Shaping a minibinder against a Novosphingobium thioredoxin

A tryptophan sits just ahead of the Cys-Gly-Pro-Cys motif of our target, a thiol-disulfide isomerase or thioredoxin from Novosphingobium. Its broad indole ring offers both a nonpolar surface and a hydrogen-bond donor. What should a binder place on it and around it?

The target sequence is: MLVPALAVAGCDRQGQRDSQPQSSPSATETAGEKKFNGTLDISNRGKDMPDFTVTDPSGKALKLRDLKGTPVLVNVWATWCGPCKLEMPELDKLASDNKGKLRVLTIAQDIEGAAKVSPYFAENKFAALEPWLDPENNFGFFYETGVLPTTVLYDKDGKEVWRMIGAHDWSGPRTAAMLADTLGQ

The starting minibinder, 63 residues long, is: QSIEEIFKAYYNFVKKLLKEGNKKKAEFLAKYFLRTLELMMDEVGEEKYKRFEKEFEELFKKN

Co-folded model of the target and the binder:
Amino acid sequence: MLVPALAVAGCDRQGQRDSQPQSSPSATETAGEKKFNGTLDISNRGKDMPDFTVTDPSGKALKLRDLKGTPVLVNVWATWCGPCKLEMPELDKLASDNKGKLRVLTIAQDIEGAAKVSPYFAENKFAALEPWLDPENNFGFFYETGVLPTTVLYDKDGKEVWRMIGAHDWSGPRTAAMLADTLGQ
Amino acid sequence: QSIEEIFKAYYNFVKKLLKEGNKKKAEFLAKYFLRTLELMMDEVGEEKYKRFEKEFEELFKKN
């Protein structure tokens, strides 16, 4: 028998070199979990940004009223909220790409505050997003949309332009159009 | 952290609001949590969701 069992490790059977594109086990896994079904709502246009103060895990404070002069995108989320987490990397890129033109604030609703939010940020290593905390859920009670995520755009004068109720594809082409007038683009 | 642990935190917050006489906020917070879970049923599962819903209902009946 020729080297039957060893008909060669080097025998180049197409089938074995056809590493299936499985090594690009890509793509299909995410379809059912990406639910970008948010609703754009303009019914609160012109309302003032809330005069809240948020803190980060180090105790650094940010007063929202101090942000007038630059458009602000407020994102209300939580670490346990699956749809919220799907959009966080896209929000980070949006914030990075619009530095100096748009302030993106991700306001965590986790009741346990830093104990939940800090590990999430340590794991994800965002380039621009900051771990603002709202364990009393003041933003949730203020907006009253009844769902996470909720995202609200304010112009440079602190006036609401629109809100997105539910998850949105912030990396998609609609986002640039939705921001253009407010950013003067 | 499991969704069970997160539910317990929200349950206790709702309970605290009820004790403070803040019924409207308590009801809103419970609905807020449940409504958000509806958007992630693949992770939560129907059985857990219905159990959480029932636990909130019983909490409100007692207060």

All the structures and outcomes that follow are computed from a structural model, so they are plausible predictions that no experiment has checked.

At the start, the binder's Ile6 and Tyr10 in helix 1, and Phe33, Thr36, Leu37 and Met40 in helix 2, gather around the target's Trp80. Helix 2 also runs along the target from Gly140 to Leu148. Each step makes one swap in the current lead, meaning the best design so far.

What happens if we change the binder's Gln1 to Glu, in the loop at its N-terminus? Predicted binding is essentially unchanged. Glutamine makes a hydrogen bond to the target's Lys116, and glutamate makes a salt bridge with the same lysine. A charge pair at a chain end, probably mobile and bathed in water, may be worth little more than the bond it replaces. Gln1 stays.

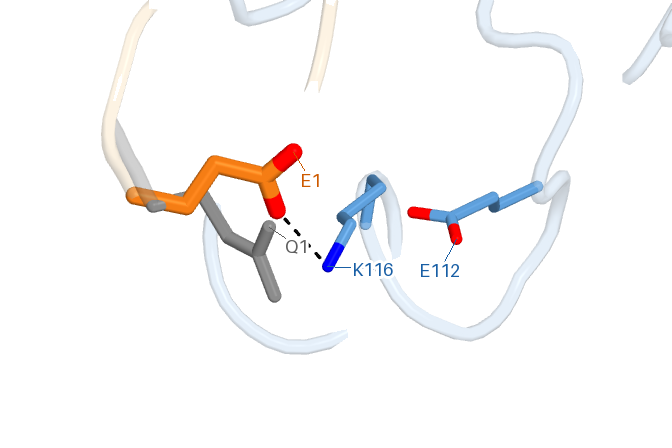
Gln1 to Glu, with the old side chain in gray, the new one in orange, and the target's Glu112 and Lys116 in blue. Dashes in these pictures mark polar contacts in a single prediction; the text counts only contacts that most of the models share.

How does Leu37 to Phe, in helix 2, fare? It gives a far poorer predicted binder. Either side chain touches the target's Trp80, but the neighbours change. The binder's Phe33 loses Trp80, Thr36 loses Cys81 and Tyr32 loses Gly140, although Tyr10 gains a hydrogen bond to the target's Asn137. The larger, rigid ring probably crowds the cluster around the tryptophan. Leu37 is kept.

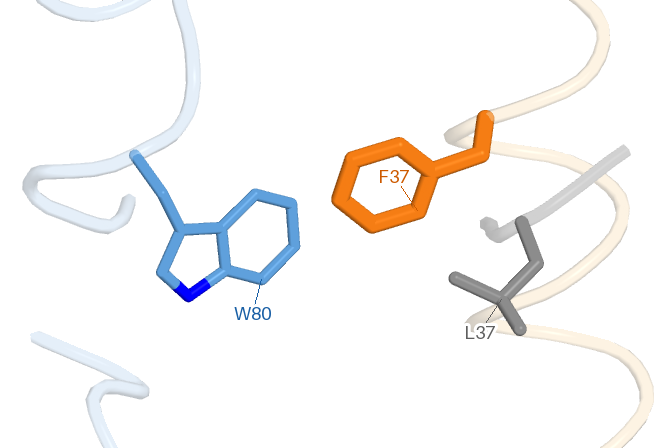
Leu37 to Phe, beside the target's Trp80.

What about Leu29 to Val, earlier in the same helix? This design ranks better and becomes the current lead. Leucine lies against the target's Phe141, whereas valine gives that up and only grazes Asn137. Elsewhere, the binder's Ala9 meets the target's Glu112, Tyr10 hydrogen-bonds to Trp80, and Lys25 hydrogen-bonds to the backbone of Glu136, while Tyr32 lets go of Gly140 and Val147. A shorter side chain may let the helices settle so that other residues fit better.

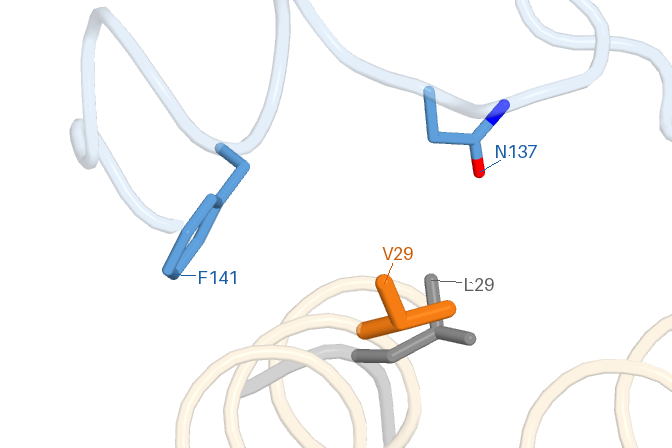
Leu29 to Val, with the target's Asn137 and Phe141.

Where does Lys24 to Leu, also in helix 2, leave us? It ranks about the same, so Lys24 remains. Both residues merely brush the target's Phe141, and extra hydrophobicity presumably earns little where so little is buried.

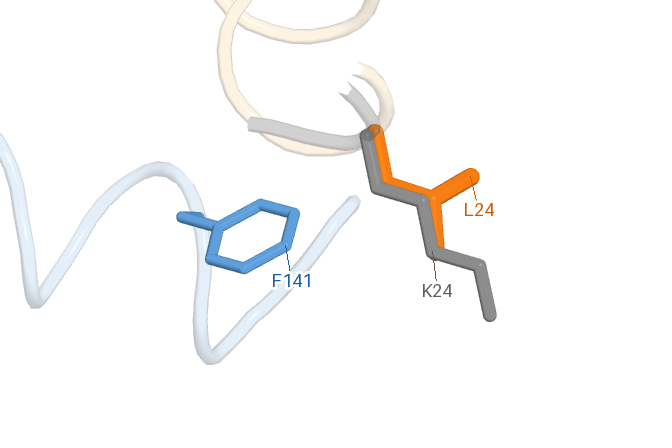
Lys24 to Leu, with the target's Phe141.

What would you expect from Tyr32 to Glu, in helix 2? Predicted binding is improved, and Glu32 joins Val29 in the current lead. Tyrosine hydrogen-bonds to the target's Asn137 and rests against Gly146 and Leu148. Glutamate loses that bond but lies along Gly146, Val147 and Leu148. Its slimmer, more flexible side chain may follow this loop more easily. No salt bridge appears, so the contacts give us no reason to credit the charge.

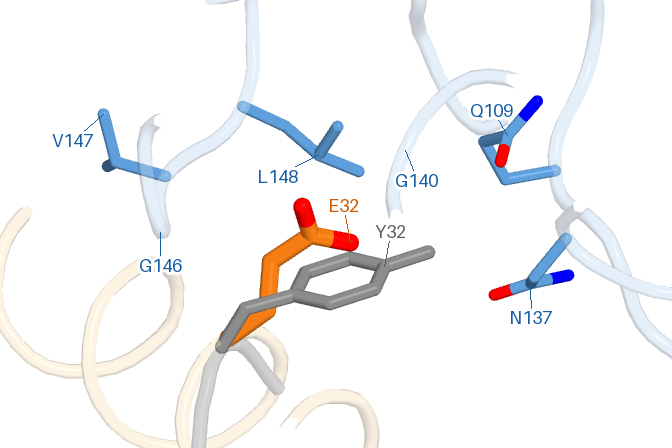
Tyr32 to Glu, with target residues including Asn137, Gly146, Val147 and Leu148.

Over in helix 1, what does Ile6 to Val do? The swap is predicted to be tolerated, without gain, and Ile6 stays. Valine is a carbon shorter but still reaches the target's Trp80. The binder's Tyr10 loses a hydrogen bond that it now makes to the target's Gln109 backbone, apparently at little cost.

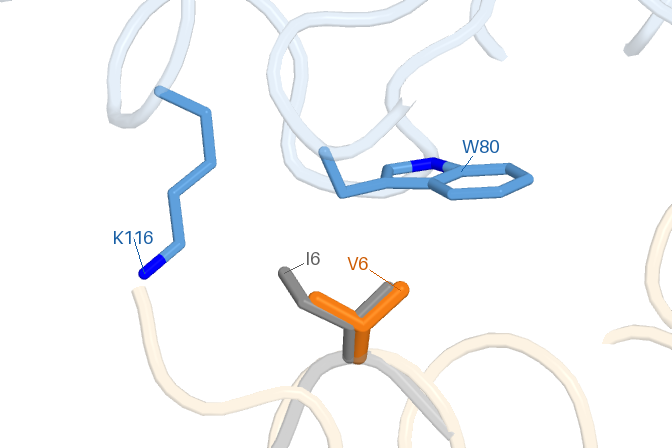
Ile6 to Val, with the target's Trp80 and Lys116.

How does the design respond to Met40 to Gln, in helix 2? Its ranking hardly moves, and Met40 is retained. Methionine covers the target's Trp80, Cys81 and Pro83, while glutamine hydrogen-bonds to the backbone of Trp80 and Gly82. An amide must shed water to make such bonds, which may be why the exchange comes out even.

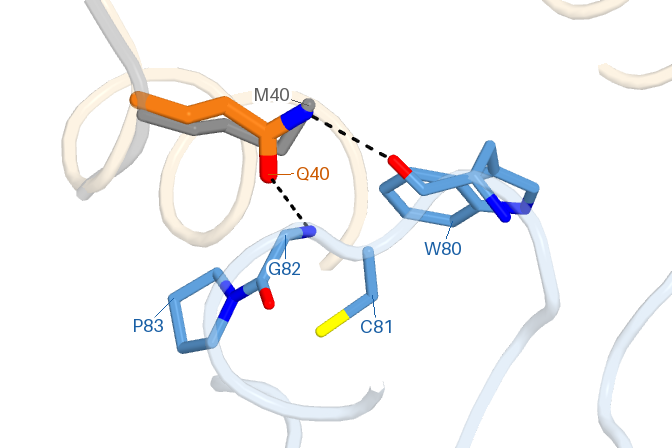
Met40 to Gln, with the target's Trp80, Cys81, Gly82 and Pro83.

And Phe33 to Leu, in the same helix? Predicted binding is about the same, so Phe33 stays. Leucine keeps the contact with the target's Trp80, suggesting that an aromatic ring is optional here. The binder's Ala9 parts from the target's Ile111 and Glu112, and Tyr10 loses its hydrogen bond to Trp80, with no evident penalty.

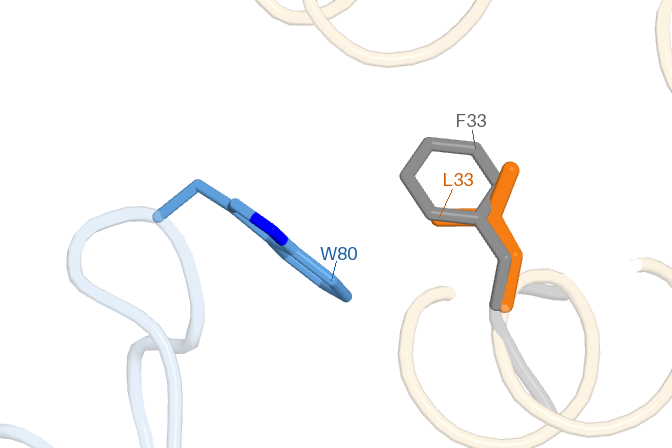
Phe33 to Leu, beside the target's Trp80.

What follows from Thr36 to Leu, one turn along helix 2? This is expected to be a much weaker binder, and it is set aside. Threonine nestles among the target's Trp80, Cys81 and Leu148 and hydrogen-bonds to the Leu148 backbone. Leucine, with no hydroxyl, loses that bond and the Cys81 contact. The binder's Ala9 also loses Ile111, Glu32 loses Val147, and Tyr10 loses its bond to Gln109. Both the missing hydroxyl and the added bulk are likely causes.

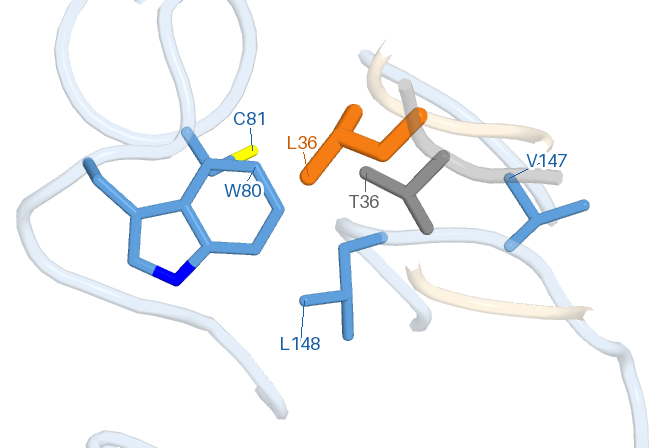
Thr36 to Leu, with the target's Trp80, Cys81, Val147 and Leu148.

What do you make of Lys24 to Met, back along helix 2? It is neither a better nor a poorer predicted binder, and the current lead stands. Lysine by now leans on the target's Phe141, which methionine only skims, while the binder's Arg35 picks up a contact with the target's Val147. As with leucine, a nonpolar residue seems to add nothing here.

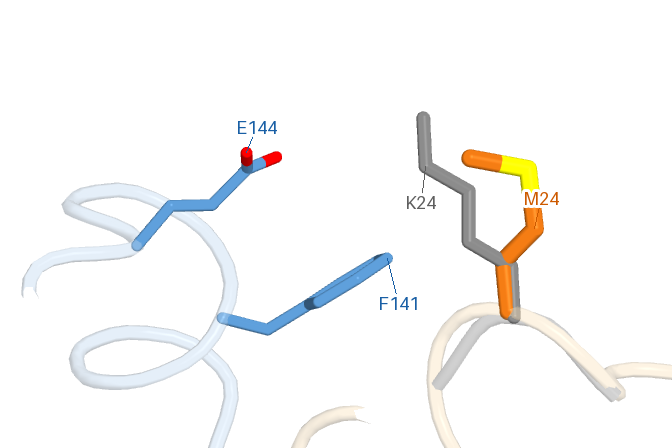
Lys24 to Met, with the target's Phe141 and Glu144.

How does Thr36 to Tyr turn out? It is predicted to be severely damaging, so Thr36 stays. Tyrosine touches the target's Trp80 and hydrogen-bonds to its backbone, but gives up Cys81 and Leu148. The whole binder shifts, taking its Ala9 away from Ile111 and Glu112 and breaking the bond from its Tyr10 to Trp80. A hydroxyl at the tip of a large ring apparently cannot stand in for one held close to the helix.

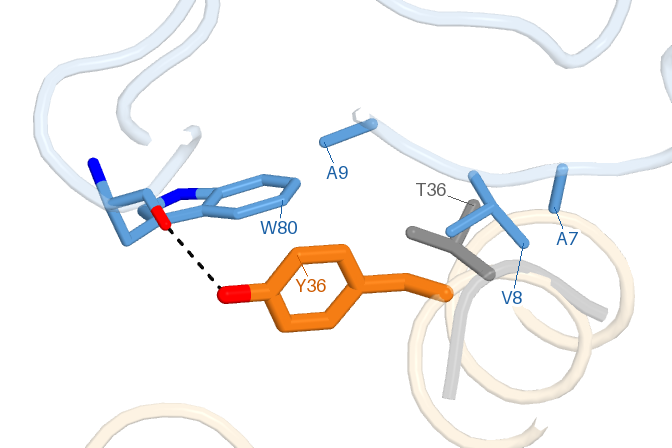
Thr36 to Tyr, with the old binder laid onto the new pose and the target's Ala7, Val8, Ala9 and Trp80 drawn.

What is the effect of Tyr10 to Gln, in helix 1? The design ranks about level with the current lead and is not adopted. Tyrosine touches the target's Trp80 and Ile111 and hydrogen-bonds to Trp80 and the Gln109 backbone. Glutamine keeps only Ile111, and the binder's Ala9 loses Ile111 and Glu112. The contacts do not explain why these losses cost so little.

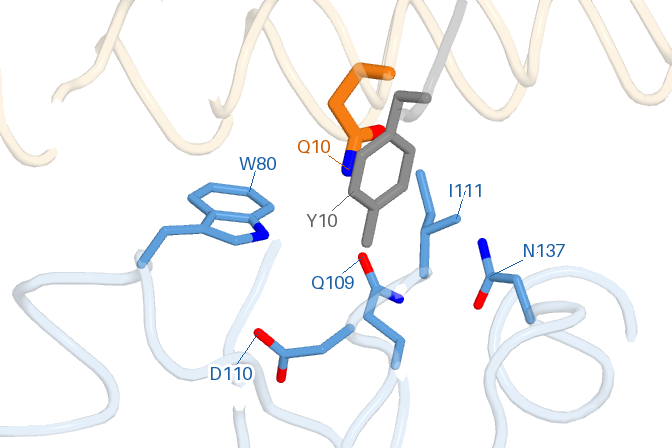
Tyr10 to Gln, with the target's Trp80, Gln109, Asp110, Ile111 and Asn137.

What if the swap is Tyr10 to His? Predicted binding is again little changed, and tyrosine stays. The smaller ring still meets the target's Trp80 and Ile111 but lacks tyrosine's hydrogen bonds, and the binder's Ala9 slips off Glu112. Perhaps those bonds only replace ones that water would otherwise supply.

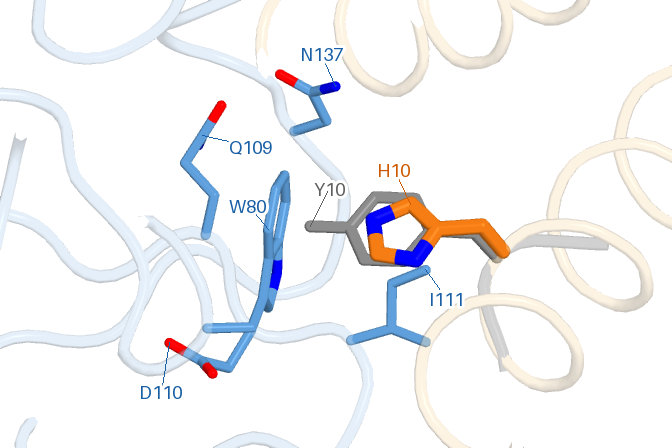
Tyr10 to His, with target residues including Trp80, Gln109 and Ile111.

And how about Tyr10 to Leu? This too is predicted to be tolerated, without displacing the current lead. Leucine touches only the target's Ile111, and the binder's Met40 loses Trp80. Every residue tried at position 10 reaches Ile111, so that contact may be all this position needs.

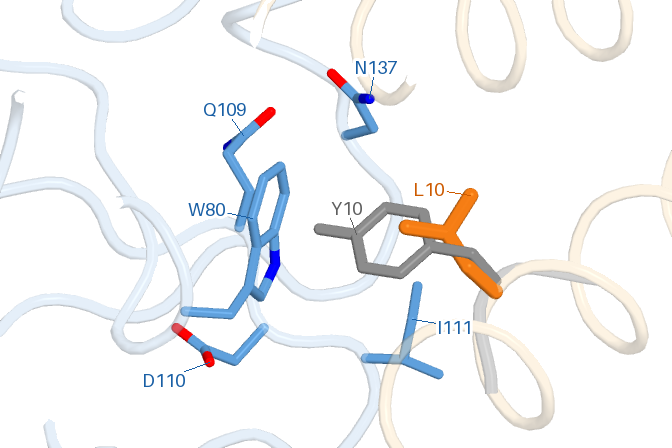
Tyr10 to Leu, shown with the target's Trp80, Gln109, Asp110, Ile111 and Asn137.

What does Thr36 to Ile bring, in helix 2? Predicted binding is reduced, though less than with leucine or tyrosine, and threonine is kept. Isoleucine still touches the target's Trp80, Cys81 and Leu148, but the hydrogen bond to the Leu148 backbone is gone. The binder's Glu32 and Leu39 lose Val147, while its Met40 gains Gly82. Isoleucine branches at the beta carbon as threonine does, which may preserve part of the fit. Since every replacement is both larger and missing that bond, we cannot fully separate size from hydrogen bonding.

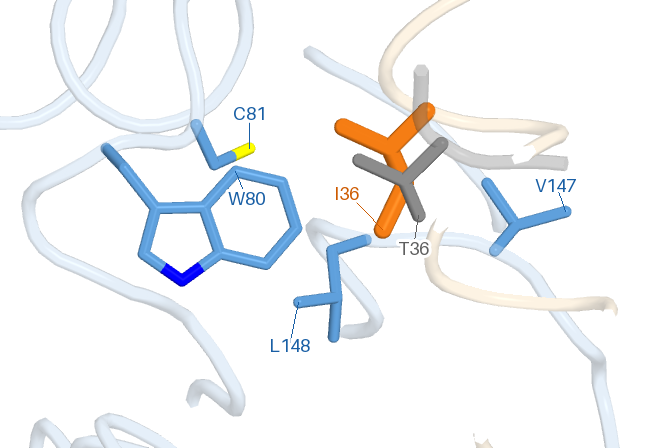
Thr36 to Ile, with the target's Trp80, Cys81, Val147 and Leu148.

The best design overall carries Leu29 to Val and Tyr32 to Glu. It ranks far better than the start, and its interface is predicted with confidence.

Its sequence is: QSIEEIFKAYYNFVKKLLKEGNKKKAEFVAKEFLRTLELMMDEVGEEKYKRFEKEFEELFKKN

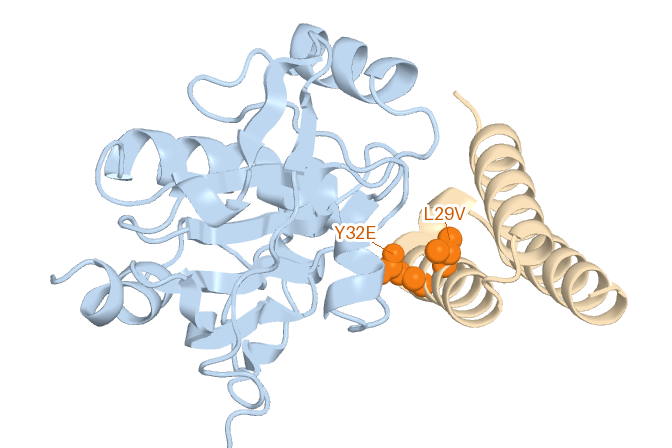
The whole final complex, with the target in pale blue, the binder in pale orange, and the changed side chains, Val29 and Glu32, as orange spheres.

So what does this target want from a binder? The predictions favor a small, hydrogen-bonding threonine at position 36, set among the target's Trp80, Cys81 and Leu148. They favor leucine at 37, within a largely nonpolar collar around Trp80 formed with positions 6, 10, 33 and 40. They also prefer valine to leucine at 29, and glutamate to tyrosine at 32, against the target's loop from Gly146 to Leu148.

The rest of the collar is more forgiving, accepting valine at 6, leucine at 33, glutamine at 40, and glutamine, histidine or leucine at 10, each tried singly. The modelled interface also includes the binder's Phe13 on Ile111, Phe28 and Lys25 on Phe141, Leu39 on Pro83 and Val147, and Lys16 paired with Glu136, though no step tests them. A negative charge at 1 or a nonpolar residue at 24 brings no predicted gain. What the predictions say to avoid is added bulk at 36 or 37, and the loss of the hydrogen bond to the target's Leu148 backbone.